Mutating a minibinder against a GIY-YIG domain

The target is a GIY-YIG catalytic domain-containing protein from Bacteroidota, possibly just one domain of it: MKNSFKLFDPMRDYSSILPDIPGNYLVVLRTSSLLPQIEVLPEFHYMDYNNNHYPIIYTGISAVSIRKRDYQQHFIGNNAGKSTLRKSLGSLMGFPKIPRDKNNPDNGKTKFNENDEERLSQWMRENLLLFYSVENREQEQIENLEKKLINDYNPPLNILGNNNPINKEYRALLKRLRNRTSLNS

The starting binder has 70 residues: MAVKRSGANGKPTRADRRRIVAAYDRQMAALSRKYSRLIKKASGAEKKRLLREKFRLMDTALRRHYRALA

Backbone model:
């Protein structure tokens, strides 16, 4: 399993090393990095790579392109509404939410303001690493692998489809933080 | 943001952690609102300067937050 994943460092690597195909990925903290802390602390499983032990925070999939999903949407993106990972991290950072659609402000869809999104992208590049799959799989295989990775690693930021009793309180608190809304003036 | 700790070994309790997190969230929301207003009125080099200032202050707040919870 882990031998099929390769490392991408958004501070060092060109985005062109990421495959332009569908696939699975893991997001981890750098060895000296911490999630913004809340009142409940998560427990981590670790990715062991080149004598480093990286805390695994999130696993996800791209139905189209790992390069587009992971680089463009997560690390240089500007819309937490299109990224569960960004919305979770921005909520942990304490950023206020704004409506995603100004014309329908009460539809429940939110993001962060442009300048908070930019800060979030900077933080993500400085503190996160990506482990991505190089194997070309069909969509069903990709979805099954995601379920397996959630089961095996119990990433604290994976709420949907995660019933592990470890981190249950952390995920409940995170879900509340993600749903908390305030409008900027 | 210095925090008084009430735990037996000097570590923050659950209640201490809740208070520290609430203070951090208020600080981050205040920075977000302030710089959203300032940047809306700015362009070019002034906008870039305000963004660098915001990022520096938010980084400082986050580092203090980590220390308060350590």
């Amino acid at each position: 399993m882990k031998n099929s994943f390769k490392l991408f460092d958004p501070m060092r690597d060109y985005s062109s090393i990421l495959p332009d195909i569908p696939g699975n990925y893991l997001v981890v903290l750098r060895t000296s990095s911490l999630l913004p802390q809340i009142e409940v602390l998560p427990e981590f499983h670790y990715m062991d790579y080149n004598n480093n032990h990286y805390p695994i925070i999130y696993t996800g999939i791209s139905a189209v392109s790992i390069r587009k999903r992971d680089y463009q949407q997560h690390f240089i993106g500007n819309n937490a509404g299109k990224s569960t990972l960004r919305k979770s991290l921005g909520s942990l950072m304490g950023f206020p939410k704004i409506p995603r659609d100004k014309n329908n402000p009460d539809n429940g869809k939110t993001k962060f303001n442009e300048n908070d999104e930019e800060r979030l992208s900077q933080w993500m590049r400085e503190n996160l690493l990506l482990f991505y799959s190089v194997e070309n799989r069909e969509q069903e295989q990709i979805e099954n692998l995601e379920k397996k990775l959630i089961n095996d690693y119990n990433p604290p930021l994976n709420i949907l489809g995660n019933n592990n009793p470890i981190n249950k309180e952390y995920r409940a608190l995170l879900k509340r933080l993600r749903n908390r809304t305030s409008l900027n003036s | 943001m210095a925090v008084k700790r009430s735990g037996a070994n000097g570590k923050p309790t659950r209640a201490d952690r809740r208070r520290i997190v609430a203070a951090y969230d208020r600080q981050m929301a205040a920075l977000s609102r302030k710089y959203s207003r300032l940047i809306k009125k700015a362009s070019g080099a002034e906008k870039k300067r305000l963004l660098r200032e915001k990022f520096r202050l938010m980084d400082t707040a986050l580092r203090r937050h980590y220390r308060a919870l350590a």

Two binder helices form the interface. The first runs from target E39 past M93 to P96, and the second returns from target N115 past R119 to the L34–Q37 loop. All structures and outcomes here are computed, not measured. Each variant is compared with the best design so far, called the parent sequence.

What happens with V21->L, S32->H and L51->M together? Binder V21 packs on target I38 and L51 on N115, while S32 rests against P96 and hydrogen-bonds to N113 and D116.

Prediction: A much weaker binder is expected, with no reliable pose. Histidine may crowd the serine's site, but the three mutations cannot be separated.

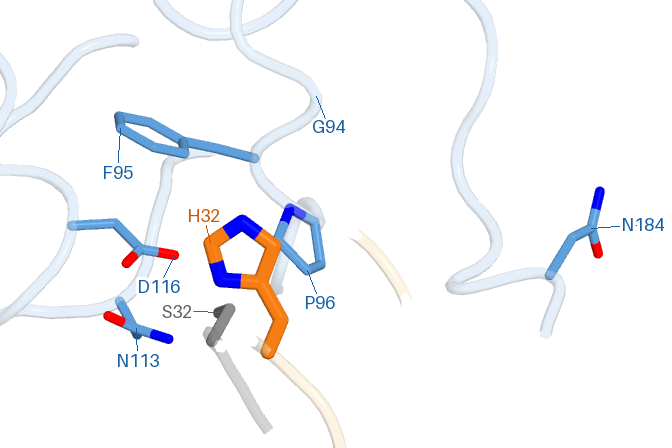
S32->H near target P96, N113 and D116, with the old side chain gray, the new one orange and target residues blue. Only one of the repeated predictions is pictured each time, with dashes for its possible hydrogen bonds; a bond that most other predictions lack is treated as absent in the text.

How does R14->K fare? The binder's arginine forms salt bridges with target E39 and E169.

Prediction: The loss is large, and the model cannot place the binder confidently. Lysine keeps the charge but has different reach and geometry, though whether that matters is unclear.

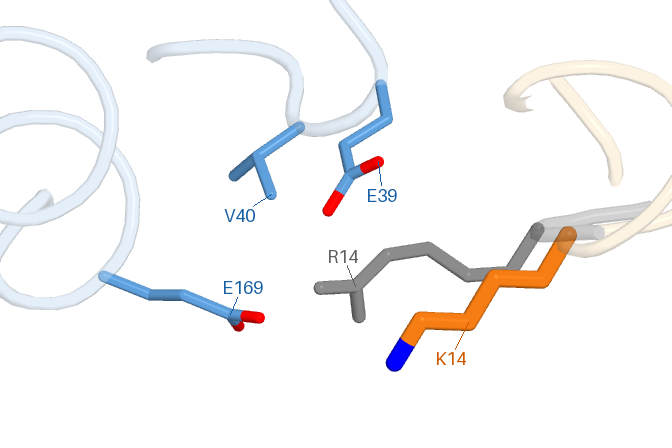
R14->K overlaid on the parent's pose, beside target E39 and E169.

What about R37->Q, K54->H and Y66->F? Binder R37 grazes target S185. K54 packs on N115, hydrogen-bonds to its backbone and pairs with D116. Y66 lies against L34 and L35 and hydrogen-bonds to the L34 backbone.

Prediction: This is a far poorer predicted binder, with an uncertain pose. Losing the lysine's charge or the tyrosine's hydroxyl could contribute, but neither is tested alone.

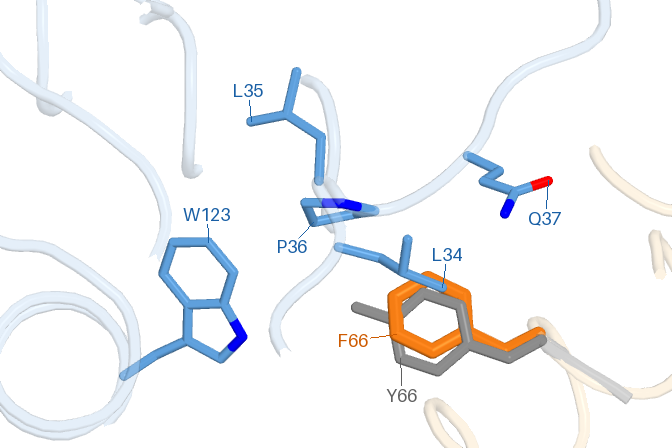
Y66->F beside target L34, L35, P36 and Q37.

What does F55->I do? The binder's ring packs against target E118, R119 and Q122.

Prediction: It is expected to hurt badly, and no dependable pose emerges. A short, branched side chain probably cannot cover these long polar residues as a flat ring does.

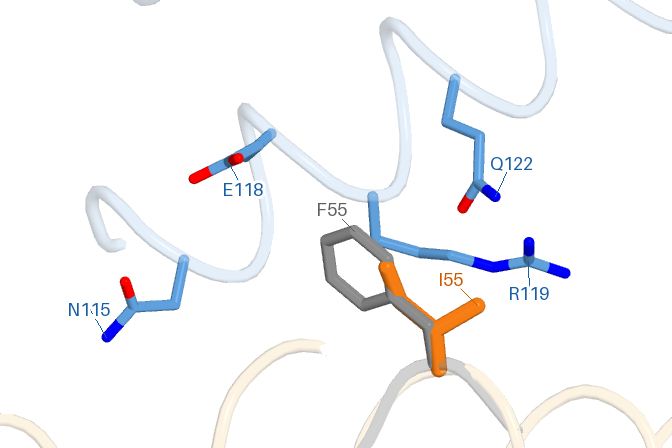
F55->I overlaid on the parent's pose, near target E118, R119 and Q122.

What follows from N9->G? This binder loop residue makes no steady target contact.

Prediction: The variant is far inferior by the score. Glycine makes no steady contact either, and binder A29 now packs on target P96. The contacts do not explain the drop.

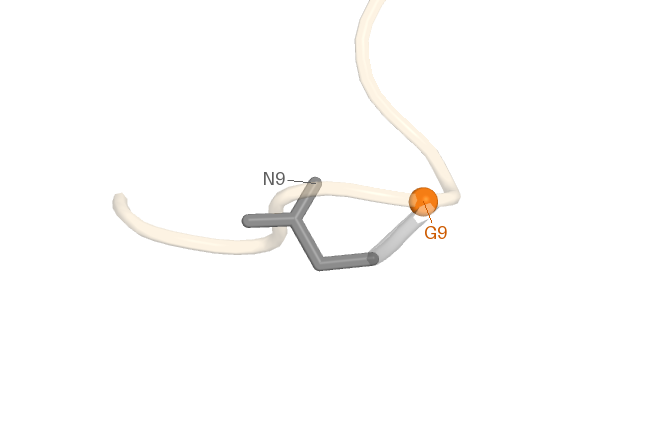
N9->G, with no target residue close enough to draw.

How does K54->Y compare? The binder's lysine packs on target N115, hydrogen-bonds to its backbone and forms a salt bridge with D116.

Prediction: The gain is large, and this becomes the parent sequence. Y54 packs on N115 and hydrogen-bonds to D116, while binder R14 adds packing on target E39. A rigid ring may offer N115 a broader surface while its hydroxyl still satisfies the aspartate.

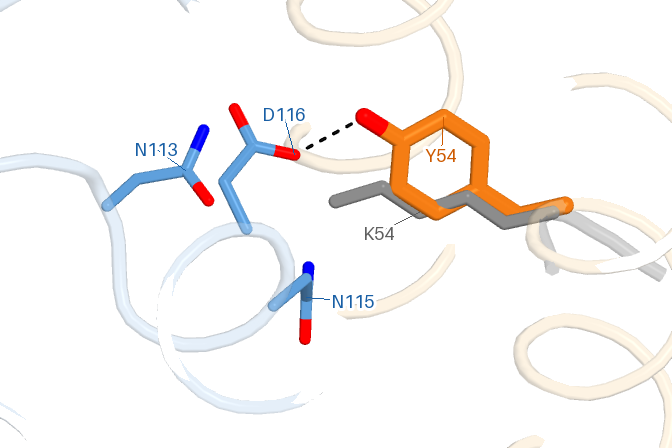
K54->Y beside target N113, N115 and D116.

What do K4->R, N9->G and M58->A do together? The two binder loop residues have no steady target contact, and M58 packs on target F95 and R119.

Prediction: A stronger binder is expected, and all three mutations carry forward. R4 and G9 still lack steady contacts, A58 only brushes R119, and binder L62 loses its packing on target M93. Alanine might ease crowding near Y54, but no mutation can be singled out. N9->G alone scored badly in the starting design, so context seems to matter.

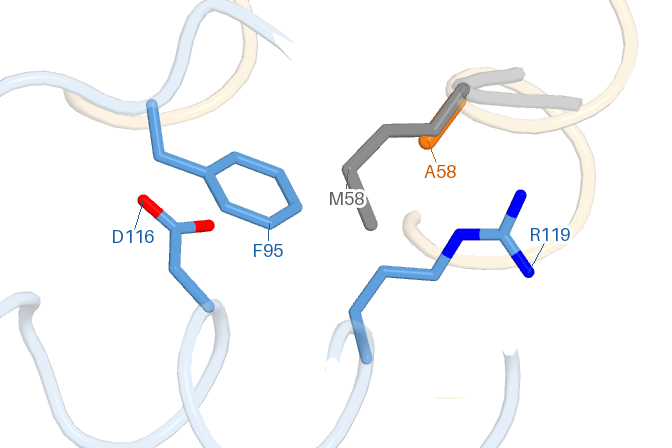
M58->A near target F95, D116 and R119.

What is the effect of R17->E, Y35->R and Y66->S? Binder R17 hydrogen-bonds to target Q37 and the I38 and E39 backbone, and packs on E39 and L41. Y35 skims N115. Y66 covers L34 through Q37 and bonds to the L34 backbone.

Prediction: A large loss results, with no trustworthy pose. Glutamate could repel target E39, and serine gives up the ring's packing, but their shares are unknown.

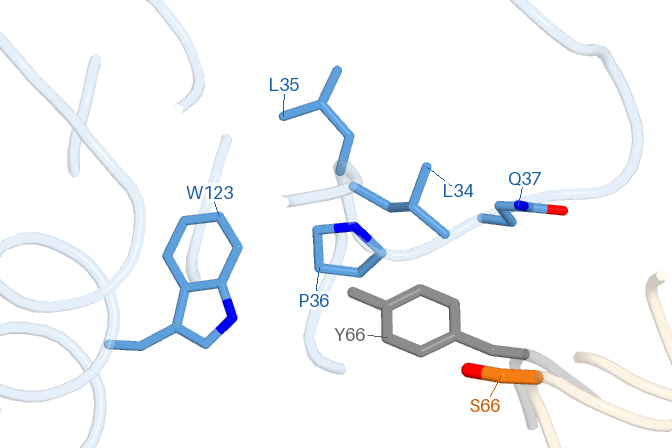
Y66->S overlaid on the parent's pose, along target L34 through Q37.

How do R18->N, V21->G and R33->S fare? Binder R18 packs and forms a salt bridge with target E39, V21 touches I38, and R33 hydrogen-bonds to the L183 backbone.

Prediction: The variant is expected to bind far more weakly, and its placement is unresolved. Shortening three contacting side chains may remove too much at once, and glycine can also loosen a helix.

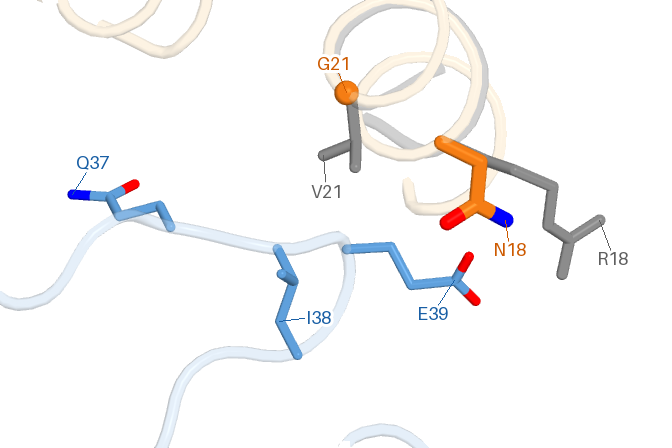
V21->G and R18->N overlaid on the parent's pose, near target Q37, I38 and E39.

What happens with R14->I? The binder's arginine packs on target E39 and bridges to E39 and E169.

Prediction: The score is essentially level, and the parent stays. I14 keeps only the packing on E39. Binder R18 also loses its salt bridge to E39, and R17 its bond to Q37. Charge at position 14 thus seems dispensable here, so lost salt bridges alone hardly explain the lysine result, which came from a different parent.

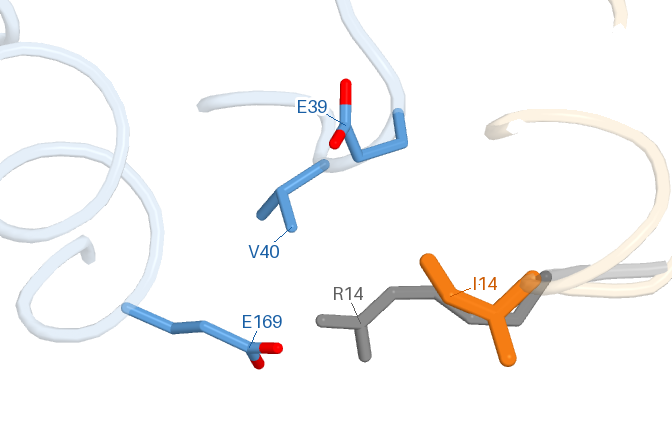
R14->I beside target E39, V40 and E169.

What about S32->I? The binder's serine sits against target P96 and hydrogen-bonds to N113 and D116.

Prediction: It is much inferior by the score. The binder adopts a different pose, with I32 on target N164 and P165. The original site probably needs something small and polar, which also fits the earlier histidine variant.

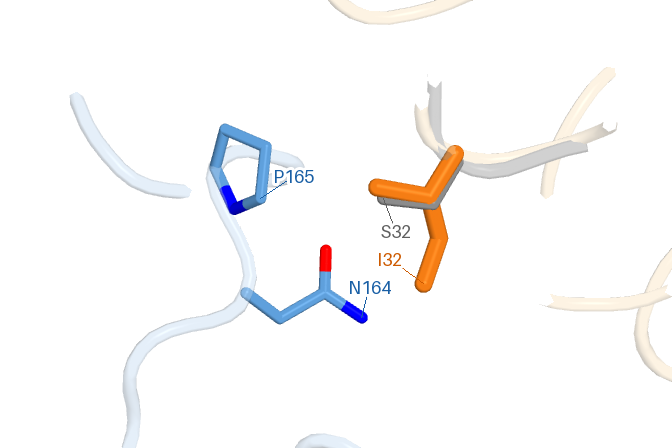
S32->I near target N164 and P165, with the old binder overlaid on the new pose.

What does Y24->S do? The binder's tyrosine packs on target M93 and hydrogen-bonds to its backbone.

Prediction: It is expected to hurt. S24 makes no steady contact, presumably being too short. Elsewhere, binder A29 and A58 gain packing on target P96 and R119, but R14 loses its bridge to E39, R17 its bond to Q37 and M28 its contact with G94.

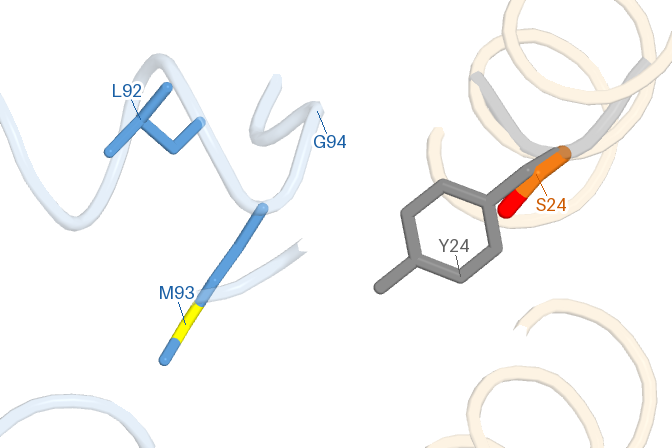
Y24->S beside target L92, M93 and G94.

How does V21->A compare? The binder's valine packs on target I38.

Prediction: Little changes, and the parent is retained. A21 only grazes I38 and E39, suggesting that this packing contributes little. The leucine and glycine tried here came with other mutations, so their own effects remain unknown.

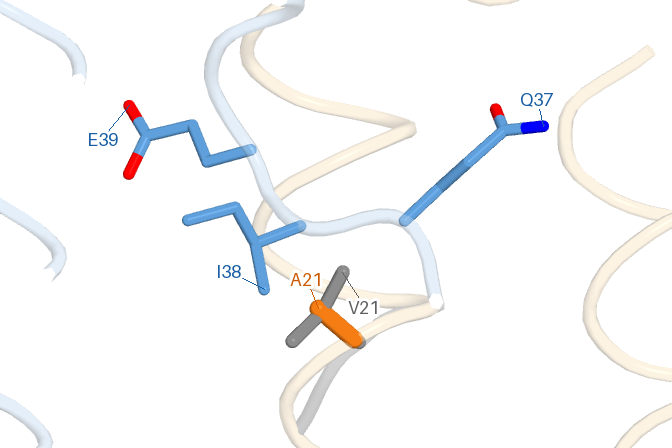
V21->A near target Q37, I38 and E39.

What follows from H65->S? The binder's histidine hydrogen-bonds to the backbone of target Q37.

Prediction: It ties with the parent, which stays. S65 has no steady contact, and binder M28 loses its packing on target G94. Binder Y66 and L69 may suffice to hold the Q37 loop.

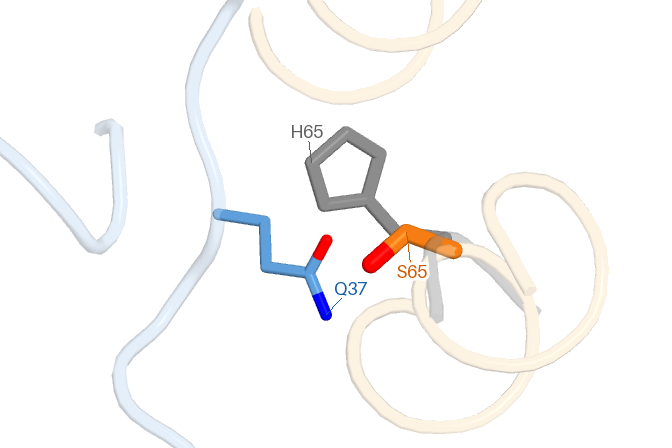
H65->S beside target Q37.

What do F55->A, A58->Q and Y66->W do together? Binder F55 covers target E118, R119 and Q122, A58 brushes R119, and Y66 lines L34 through Q37, bonding to the L34 backbone.

Prediction: The predicted binder is much poorer and has no convincing pose. Removing the F55 ring is a plausible cause, given the isoleucine result, though added bulk at 58 or 66 could also contribute.

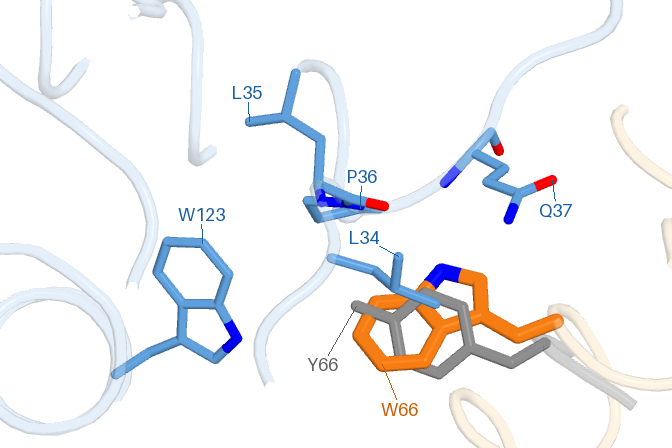
Y66->W beside target L34 through Q37 and W123.

What is the effect of D25->R? The binder's aspartate forms a salt bridge with target R180.

Prediction: There is no clear gain or loss, so the parent stands. R25 hydrogen-bonds to the backbone of target S91 and S185 and packs on L177. Binder R33 gains packing on target P96, while R18 loses its bridge to E39. The new contacts may offset the lost ones.

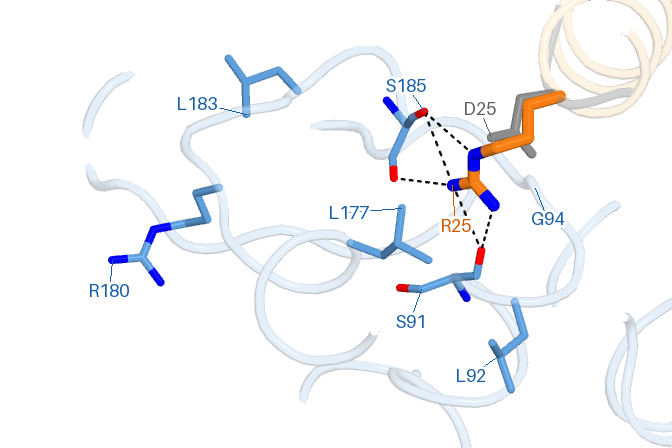
D25->R among target S91, L177, R180 and S185.

How does R33->K fare? The binder's arginine hydrogen-bonds to the backbone of target L183.

Prediction: Binding is expected to be about the same, and the mutation is not kept. K33 makes no steady contact, so that bond probably adds little.

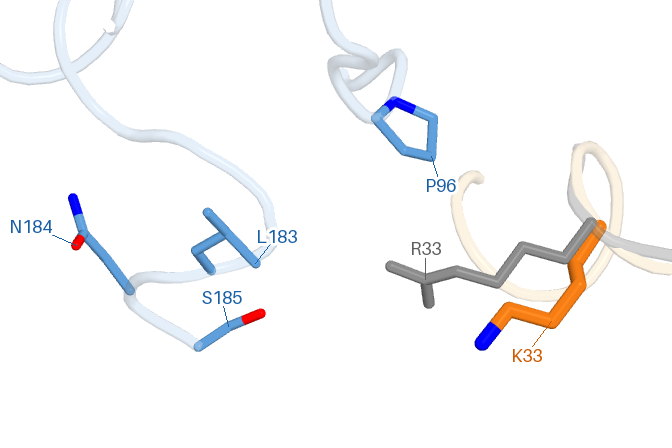
R33->K near target P96, L183 and S185.

The best design carries K4->R, N9->G, K54->Y and M58->A. It has a confidently modelled interface and is expected to be a much stronger binder than the start: MAVRRSGAGGKPTRADRRRIVAAYDRQMAALSRKYSRLIKKASGAEKKRLLREYFRLADTALRRHYRALA

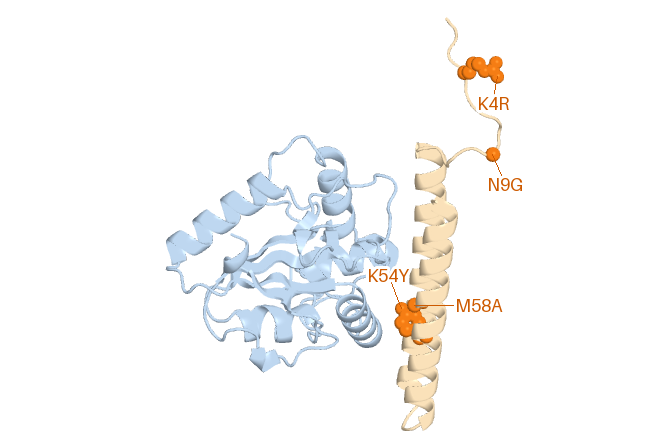
The final complex, with the target pale blue, the binder pale orange and side chains that differ from the start as orange spheres.

The predictions favor aromatic rings against the target's N115–Q122 helix: tyrosine at binder position 54, packing on N115 and bonding to D116, and phenylalanine at 55. They also favor a small, polar serine at 32 for target N113 and D116, and tyrosine at 24 for target M93. Binder R17 and Y66 make extensive contacts along the target's L34–L41 loop and seem worth keeping, although neither is mutated alone.

Binder positions 14, 21, 25, 33 and 65 each accept a substitution with little predicted change, and alanine at 58 is compatible with the best design. The predictions argue against bulk at 32, smaller side chains at 24 or 55, and assuming that a conservative swap such as R14->K or a distant loop mutation is harmless.